Researcher: The binder covers exposed strands of a dynein light chain from Basidiomycota, along with the neighbouring helix.

The target sequence is MSEKVDTSNETSVATKDGLGSAPKAIIKNVDMSEEMQQESVDIASHALEKFNVEKDIAAQIKKEFDRRHGPTWHVVVGKNFGSYVTHETKHFIYFYVGSLAILIWKS

The starting minibinder is GRIIIALDIEDSRGRRVDLQIEVDEDEELVIYIPLDISREAFERVRRQYAGYDNISVELEDGFLVIIVR

Here is the predicted structure of the unmutated complex.
């Protein structure tokens, strides 16, 4: 049964490694366990602390997900895009950290 | 209007990437997709968008890069 993604419910998620003024994470659309949702936000926030360039951020997130959960994960990083993906059930998240849009899914 | 960029390609291991990106026509966008694709798959996507003056599709050291100007 294909995943039906419903209308956006914004969920603000605190980052675990942020001290003070870390950018807020806002989940826009998701089909993922709560544990993995928090993991996605934490990995992305850490990548943003290490890298300033969007391509390096995307590569770091993919590398970490492939390492932790096995291949193959896909990541898109950018601003102001909407998206639809075909994904494995329970393996999709689309969220913002600050103004940066991040899409992660497994296929 | 809106620009829809549809990717229906396989990576080098045969895994399917099925992605649609929507962006407003008057917005600028750069997206980076860390992806290992064949030259043939890249050229197919590049040709698919060659008719659009404001869309560039590039391959950059393990990234498929899509630029909307």
């Amino acid at each position: 049964m294909s995943e039906k993604v419903d209308t956006s419910n914004e969920t603000s998620v605190a980052t675990k490694d942020g001290l003070g003024s870390a950018p807020k994470a806002i989940i826009k659309n998701v089909d993922m366990s709560e544990e993995m949702q928090q993991e996605s936000v934490d990995i992305a926030s850490h990548a943003l602390e290490k890298f300033n360039v969007e391509k390096d951020i995307a590569a770091q997130i993919k590398k970490e997900f492939d390492r932790r959960h096995g291949p193959t994960w896909h990541v898109v990083v950018g601003k102001n895009f909407g998206s639809y993906v075909t994904h494995e059930t329970k393996h999709f998240i689309y969220f913002y950290v600050g103004s940066l849009a991040i899409l992660i899914w497994k296929s | 209007g809106r620009i829809i960029i549809a990717l229906d390609i396989e990576d080098s291991r045969g895994r399917r990437v099925d992605l649609q990106i929507e962006v407003d026509e008057d917005e600028e966008l750069v997206i980076y997709i860390p992806l290992d694709i064949s030259r043939e798959a890249f050229e197919r996507v590049r040709r698919q968008y060659a008719g659009y003056d404001n869309i560039s599709v590039e391959l950059e050291d393990g990234f498929l890069v899509i630029i909307v100007r």

How do they meet?

Modeller: The binder's second strand pairs with the target backbone at G82, Y84 and T86, while its third lies against target V76. All structures and binding outcomes here are computed, not measured. Each design is compared with the best so far, the parent sequence.

Researcher: Is the effect of Y32W, in the binder's third strand, positive, negative, or null?

Modeller: Null, by prediction. The tyrosine only grazes target A58 and V75. Tryptophan rests against E54 and K55 on the helix, so another aromatic ring fits, but without benefit.

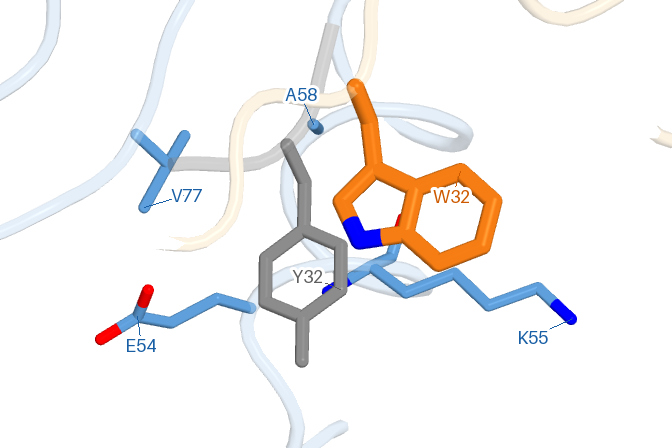
Y32W beside target E54, K55, A58 and V77, with the old side chain gray, the new one orange and target residues blue. Dashes in these pictures mark polar contacts in a single prediction; some don't hold up in repeat predictions, and the text doesn't count them.

Researcher: What's the binding verdict on V23Y+E27Q?

Modeller: No real change is predicted. Position 23, in the second strand, brushes target N80 as valine and also F81 as tyrosine. In the following loop, Q27 sits more firmly against N80 than glutamate does. Binder E28 gains a backbone hydrogen bond to N80, but D18 loses a hydrogen bond to target T86, so the changes may cancel.

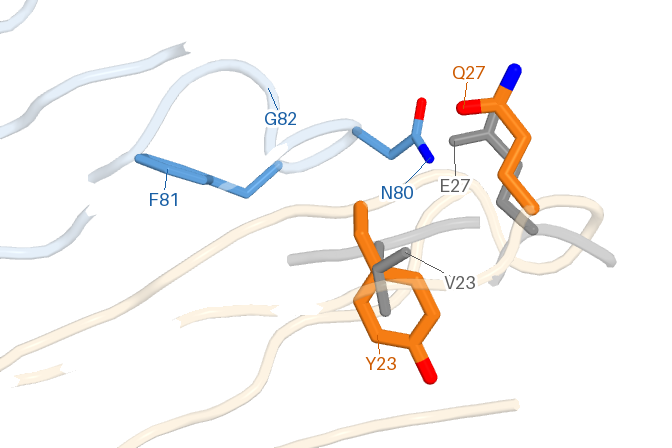
V23Y+E27Q near target N80, F81 and G82.

Researcher: Does Y32K reduce binding to the target?

Modeller: Yes, predicted binding falls sharply. Tyrosine's light contacts give way to a complex that cannot be modelled reliably. Since tryptophan is tolerated, I infer that losing the ring, or adding positive charge near the helix's lysines, is the problem.

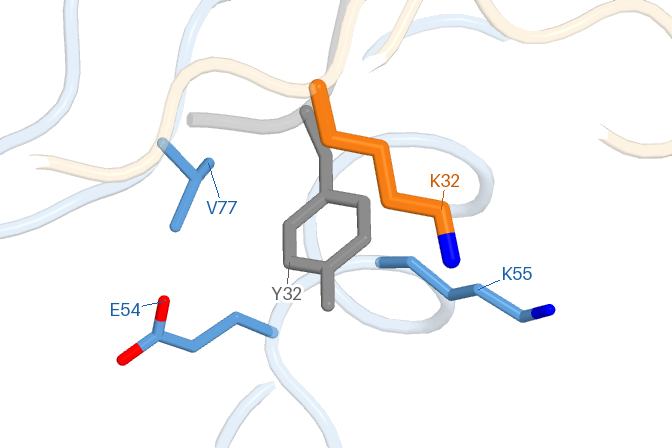
Y32K laid onto the parent's pose, with target E54, K55 and V77.

Researcher: Does I21S+E22K, in the second strand, make this a better binder?

Modeller: No, a much worse one in the prediction, with no dependable placement on the target. In the parent sequence, I21 lies against target F81 and E22 pairs backbones with G82. Serine removes hydrophobic bulk and lysine reverses a charge; either could be responsible.

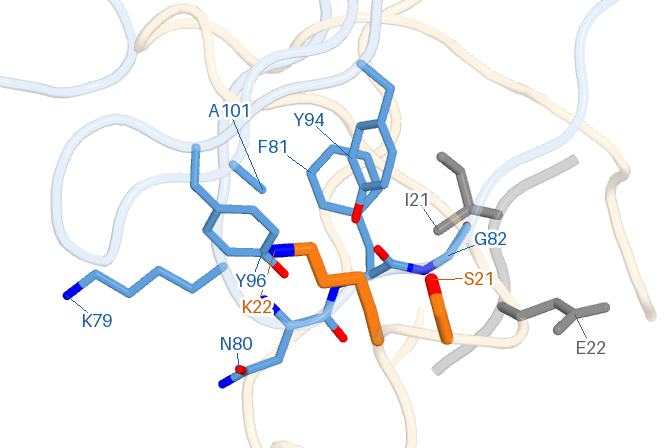
I21S+E22K laid onto the parent's pose, with target residues including K79, N80, F81 and G82.

Researcher: What effect does E60D, in the fourth strand, have on affinity?

Modeller: Essentially none is expected. Both acids form a salt bridge with target K55, whose flexible side chain can probably accommodate the shorter one.

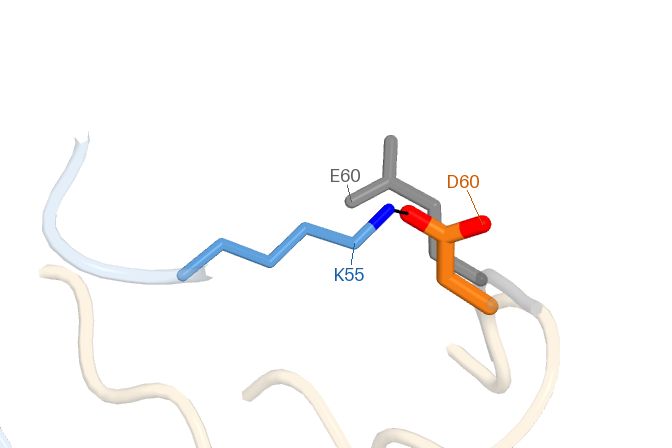
E60D beside target K55.

Researcher: What's the verdict on P34Y, in the loop after the third strand?

Modeller: Indifferent: predicted binding stays about level. Proline leans on target K62. Tyrosine keeps that contact, spreads over A58 and A59, and hydrogen bonds to the K55 backbone. Covering more of the helix brings no evident gain.

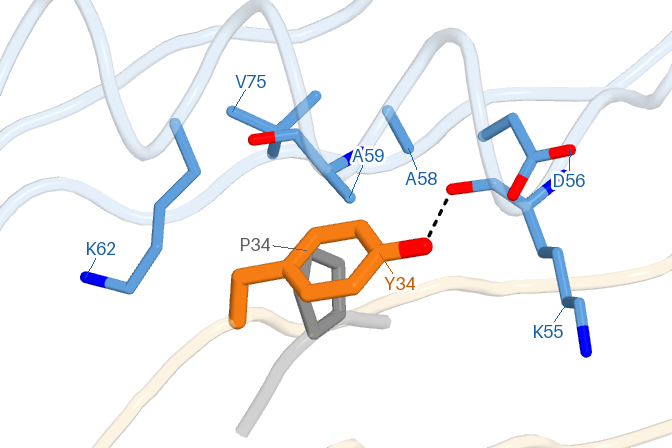
P34Y with target residues including K55, A58, A59 and K62.

Researcher: Does E28S+F63E reduce binding?

Modeller: No, it increases predicted binding, and this becomes the parent sequence. Neither original residue contacts the target consistently. Now S28, in a loop, hydrogen bonds to target E54, and E63, in the fifth strand, forms a salt bridge with K62. Binder V17 and L35 also settle against H74, and I33 against W105, though D18 loses a hydrogen bond to T86. Removing an acid near E54 and adding one near K62 both make electrostatic sense, but I can't divide the credit.

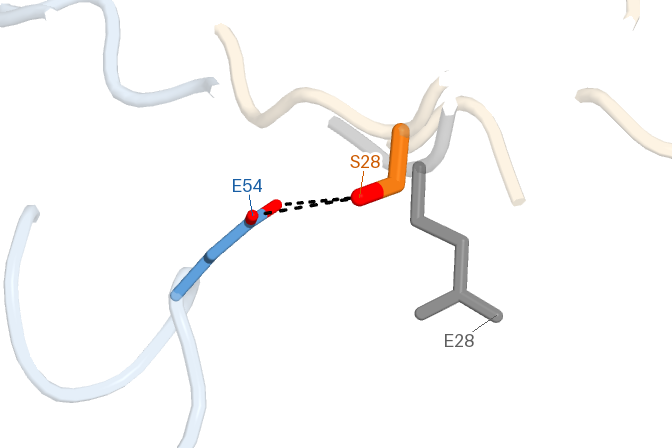
E28S beside target E54, with the old binder laid onto the new pose.

Researcher: Does V17Q+R69K improve the binder?

Modeller: No, it is predicted to bind more weakly. In the second strand, V17 rests on target H74, whereas glutamine hydrogen bonds to H74 and S107. Binder Y32 gains contact with V75, but R15, R16 and D18 lose hydrogen bonds to T72, S107 and T86, respectively. Terminal position 69 has no lasting contact with either side chain, so I suspect the glutamine unsettles its strand, though it isn't tested alone.

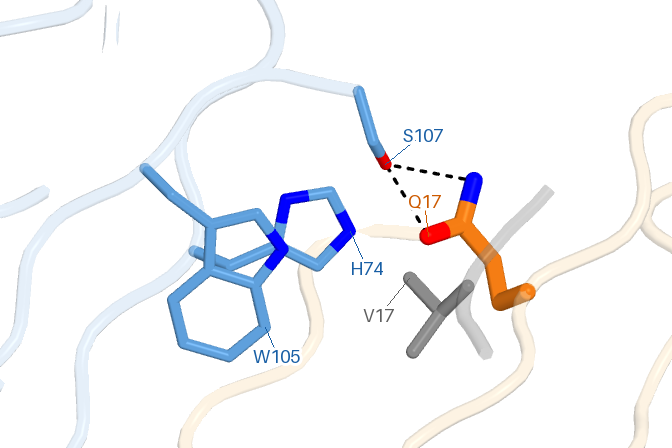
V17Q among target H74, W105 and S107.

Researcher: Is the effect of Y32R positive, negative, or null?

Modeller: Strongly negative, as computed. In this parent sequence, Y32 lies against target A59 and K62 and pairs backbones with V75. With arginine, no trustworthy pose emerges. That echoes lysine, suggesting that this spot beside the basic helix suits an aromatic ring far better than a positive charge.

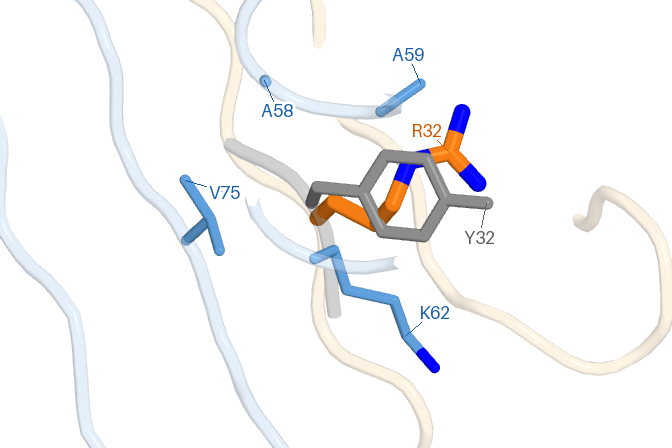
Y32R with target A58, A59, K62 and V75.

Researcher: What's the verdict on V17P+I21V?

Modeller: Unfavorable: predicted binding is far weaker, and the binder's position becomes uncertain. In the parent sequence, V17 contacts target H74, and I21 contacts F81 and S83. Proline may distort the second strand, while the smaller valine may leave a gap at F81. The pair doesn't reveal which matters more.

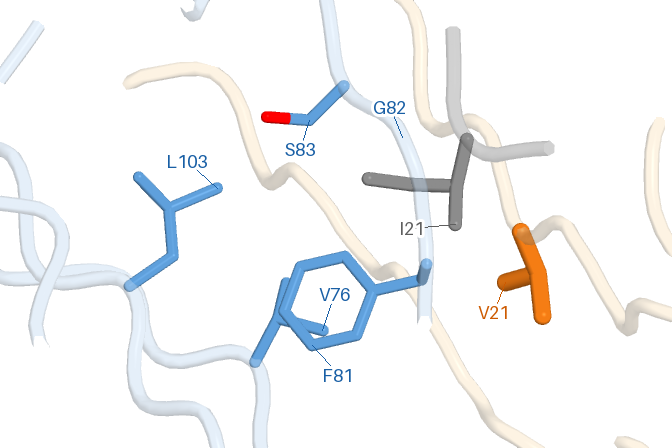
I21V laid onto the parent's pose, with target residues including V76, F81 and S83.

Researcher: Does E22D weaken binding?

Modeller: No, modelled binding holds. Aspartate keeps the backbone hydrogen bond with target G82 and nestles against it, while binder I21 gains contact with V76. A backbone pairing plausibly cares little about the acid's length.

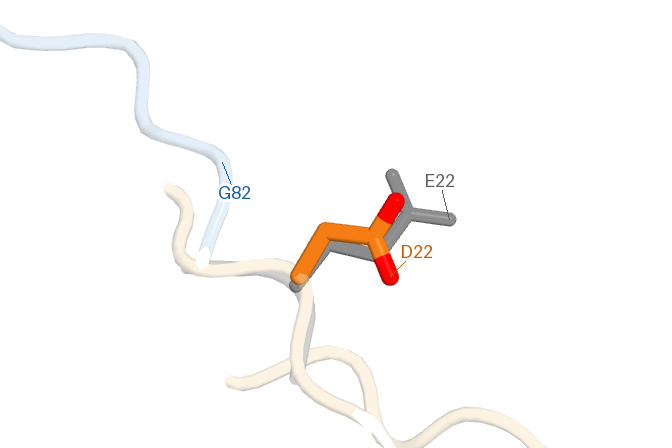
E22D beside target G82.

Researcher: Does S28Y+E60L make a better binder?

Modeller: No, a far worse one by prediction. Y28 touches target E54 without serine's hydrogen bond, and L60 touches K55 without glutamate's salt bridge. Binder L29 gains V76, but V17 and I33 come off H74, and R15 loses its hydrogen bond to T72. These charged helix residues seem to prefer polar partners, although neither substitution is isolated.

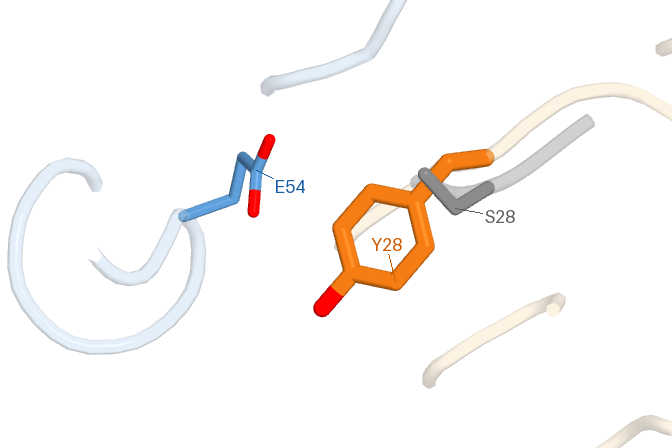
S28Y beside target E54.

Researcher: How does D18R+E63F affect affinity?

Modeller: The predicted effect is large and negative. R18, in the second strand, retains the backbone pairing with target T86. Phenylalanine at 63 replaces the salt bridge to K62 with simple contact, and binder Y32 shifts from K62 to A58. The lost bridge is a plausible cause, but the charge reversal at 18 may contribute.

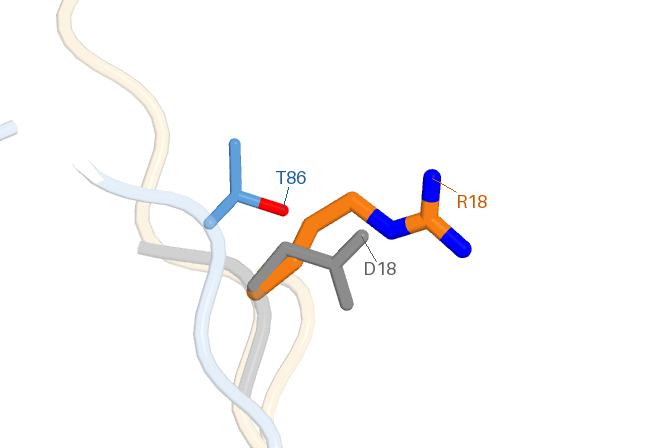
D18R beside target T86.

Researcher: What's the binding verdict on P34G?

Modeller: Favorable: predicted binding is much stronger, and this design becomes the parent sequence. Proline presses against target K62, T72, W73 and H74. Glycine gives up that packing and makes a backbone hydrogen bond to H74. Unlike proline, it has an amide hydrogen to donate, but so does tyrosine, which brings no gain in the starting sequence. Glycine's small size and flexibility may therefore be what lets the backbone approach.

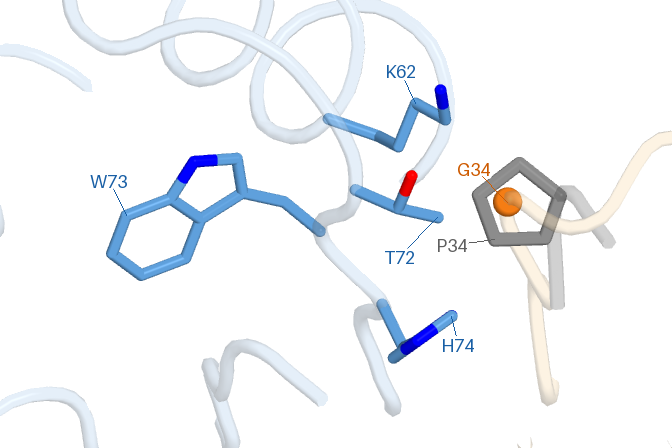
P34G with target K62, T72, W73 and H74.

Researcher: Does L29V+V65I reduce binding?

Modeller: No, it is expected to hold. In the third strand, L29 skims target E54, V76, V77, G78 and F81, while valine settles on F81. In the fifth, V65 has no regular contact and isoleucine just reaches K55. Binder I21 gains V76, Y32 gains A58, and E60 switches its salt bridge from K55 to K63. These conservative substitutions seem merely to rearrange contacts.

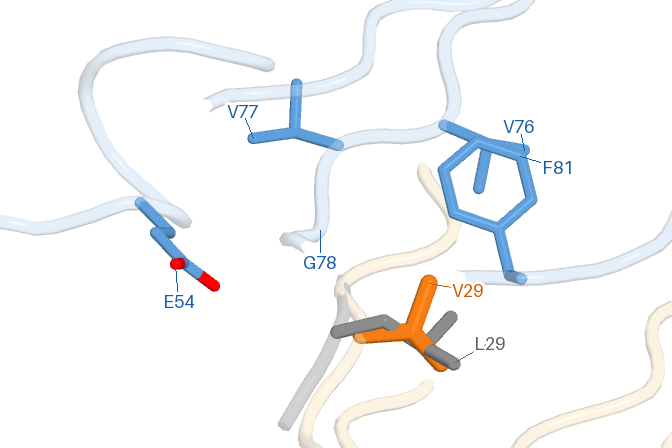
L29V among target E54, V76, V77, G78 and F81.

Researcher: Does D18S make this a better binder?

Modeller: No, it's no different in the prediction. Serine keeps the backbone hydrogen bond with target T86, as aspartate and arginine do, so the acid appears dispensable here.

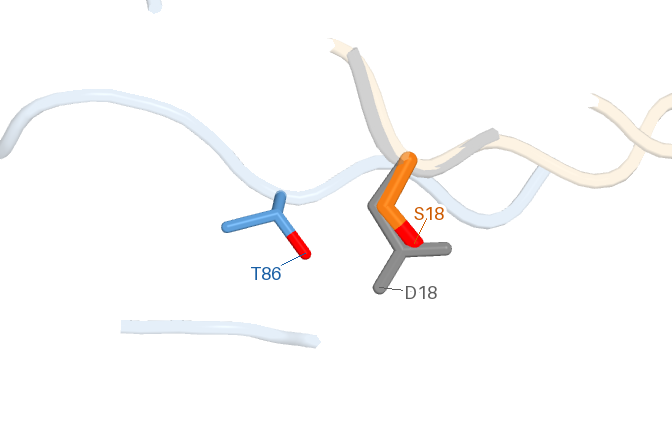
D18S beside target T86.

Researcher: Which design is best overall?

Modeller: The one carrying E28S+F63E+P34G, with a confidently modelled interface and far better predicted binding than the start.

Its sequence is GRIIIALDIEDSRGRRVDLQIEVDEDESLVIYIGLDISREAFERVRRQYAGYDNISVELEDGELVIIVR

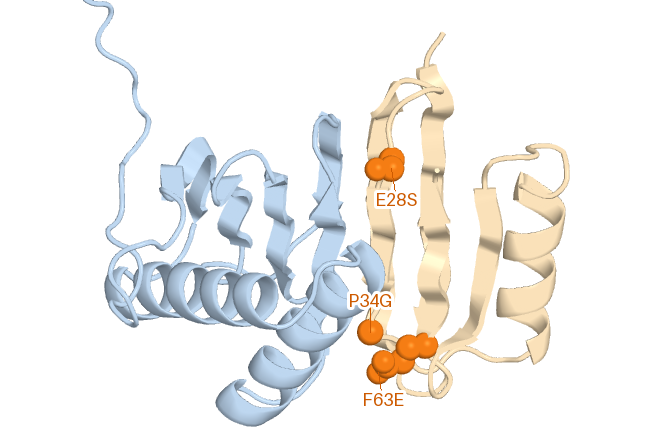
The final complex, with the target pale blue, the binder pale orange and side chains that differ from the start as orange spheres.

Researcher: What does this target want from a binder?

Modeller: The predictions favor backbone pairing along both exposed strands. Binder positions 18, 20 and 22 pair with target T86, Y84 and G82, while 30 and 32 pair with V77 and V75. Glycine at 34 adds a hydrogen bond to H74, and is the clearest gain from one substitution.

Hydrophobic side chains fill in around those bonds: binder V17, I33 and L35 on target H74, L19 on V85 and W105, I21 on F81, and I31 on V76. Facing the helix, the predictions favor an aromatic ring at 32, serine at 28, and acids at 58, 60 and 63 to meet target K55 and K62.

They argue most clearly against lysine or arginine at 32. With less certainty, because those substitutions come in pairs, they discourage shrinking I21, putting glutamine or proline at 17, and replacing the polar residues at 28, 60 and 63 with bulky hydrophobic ones.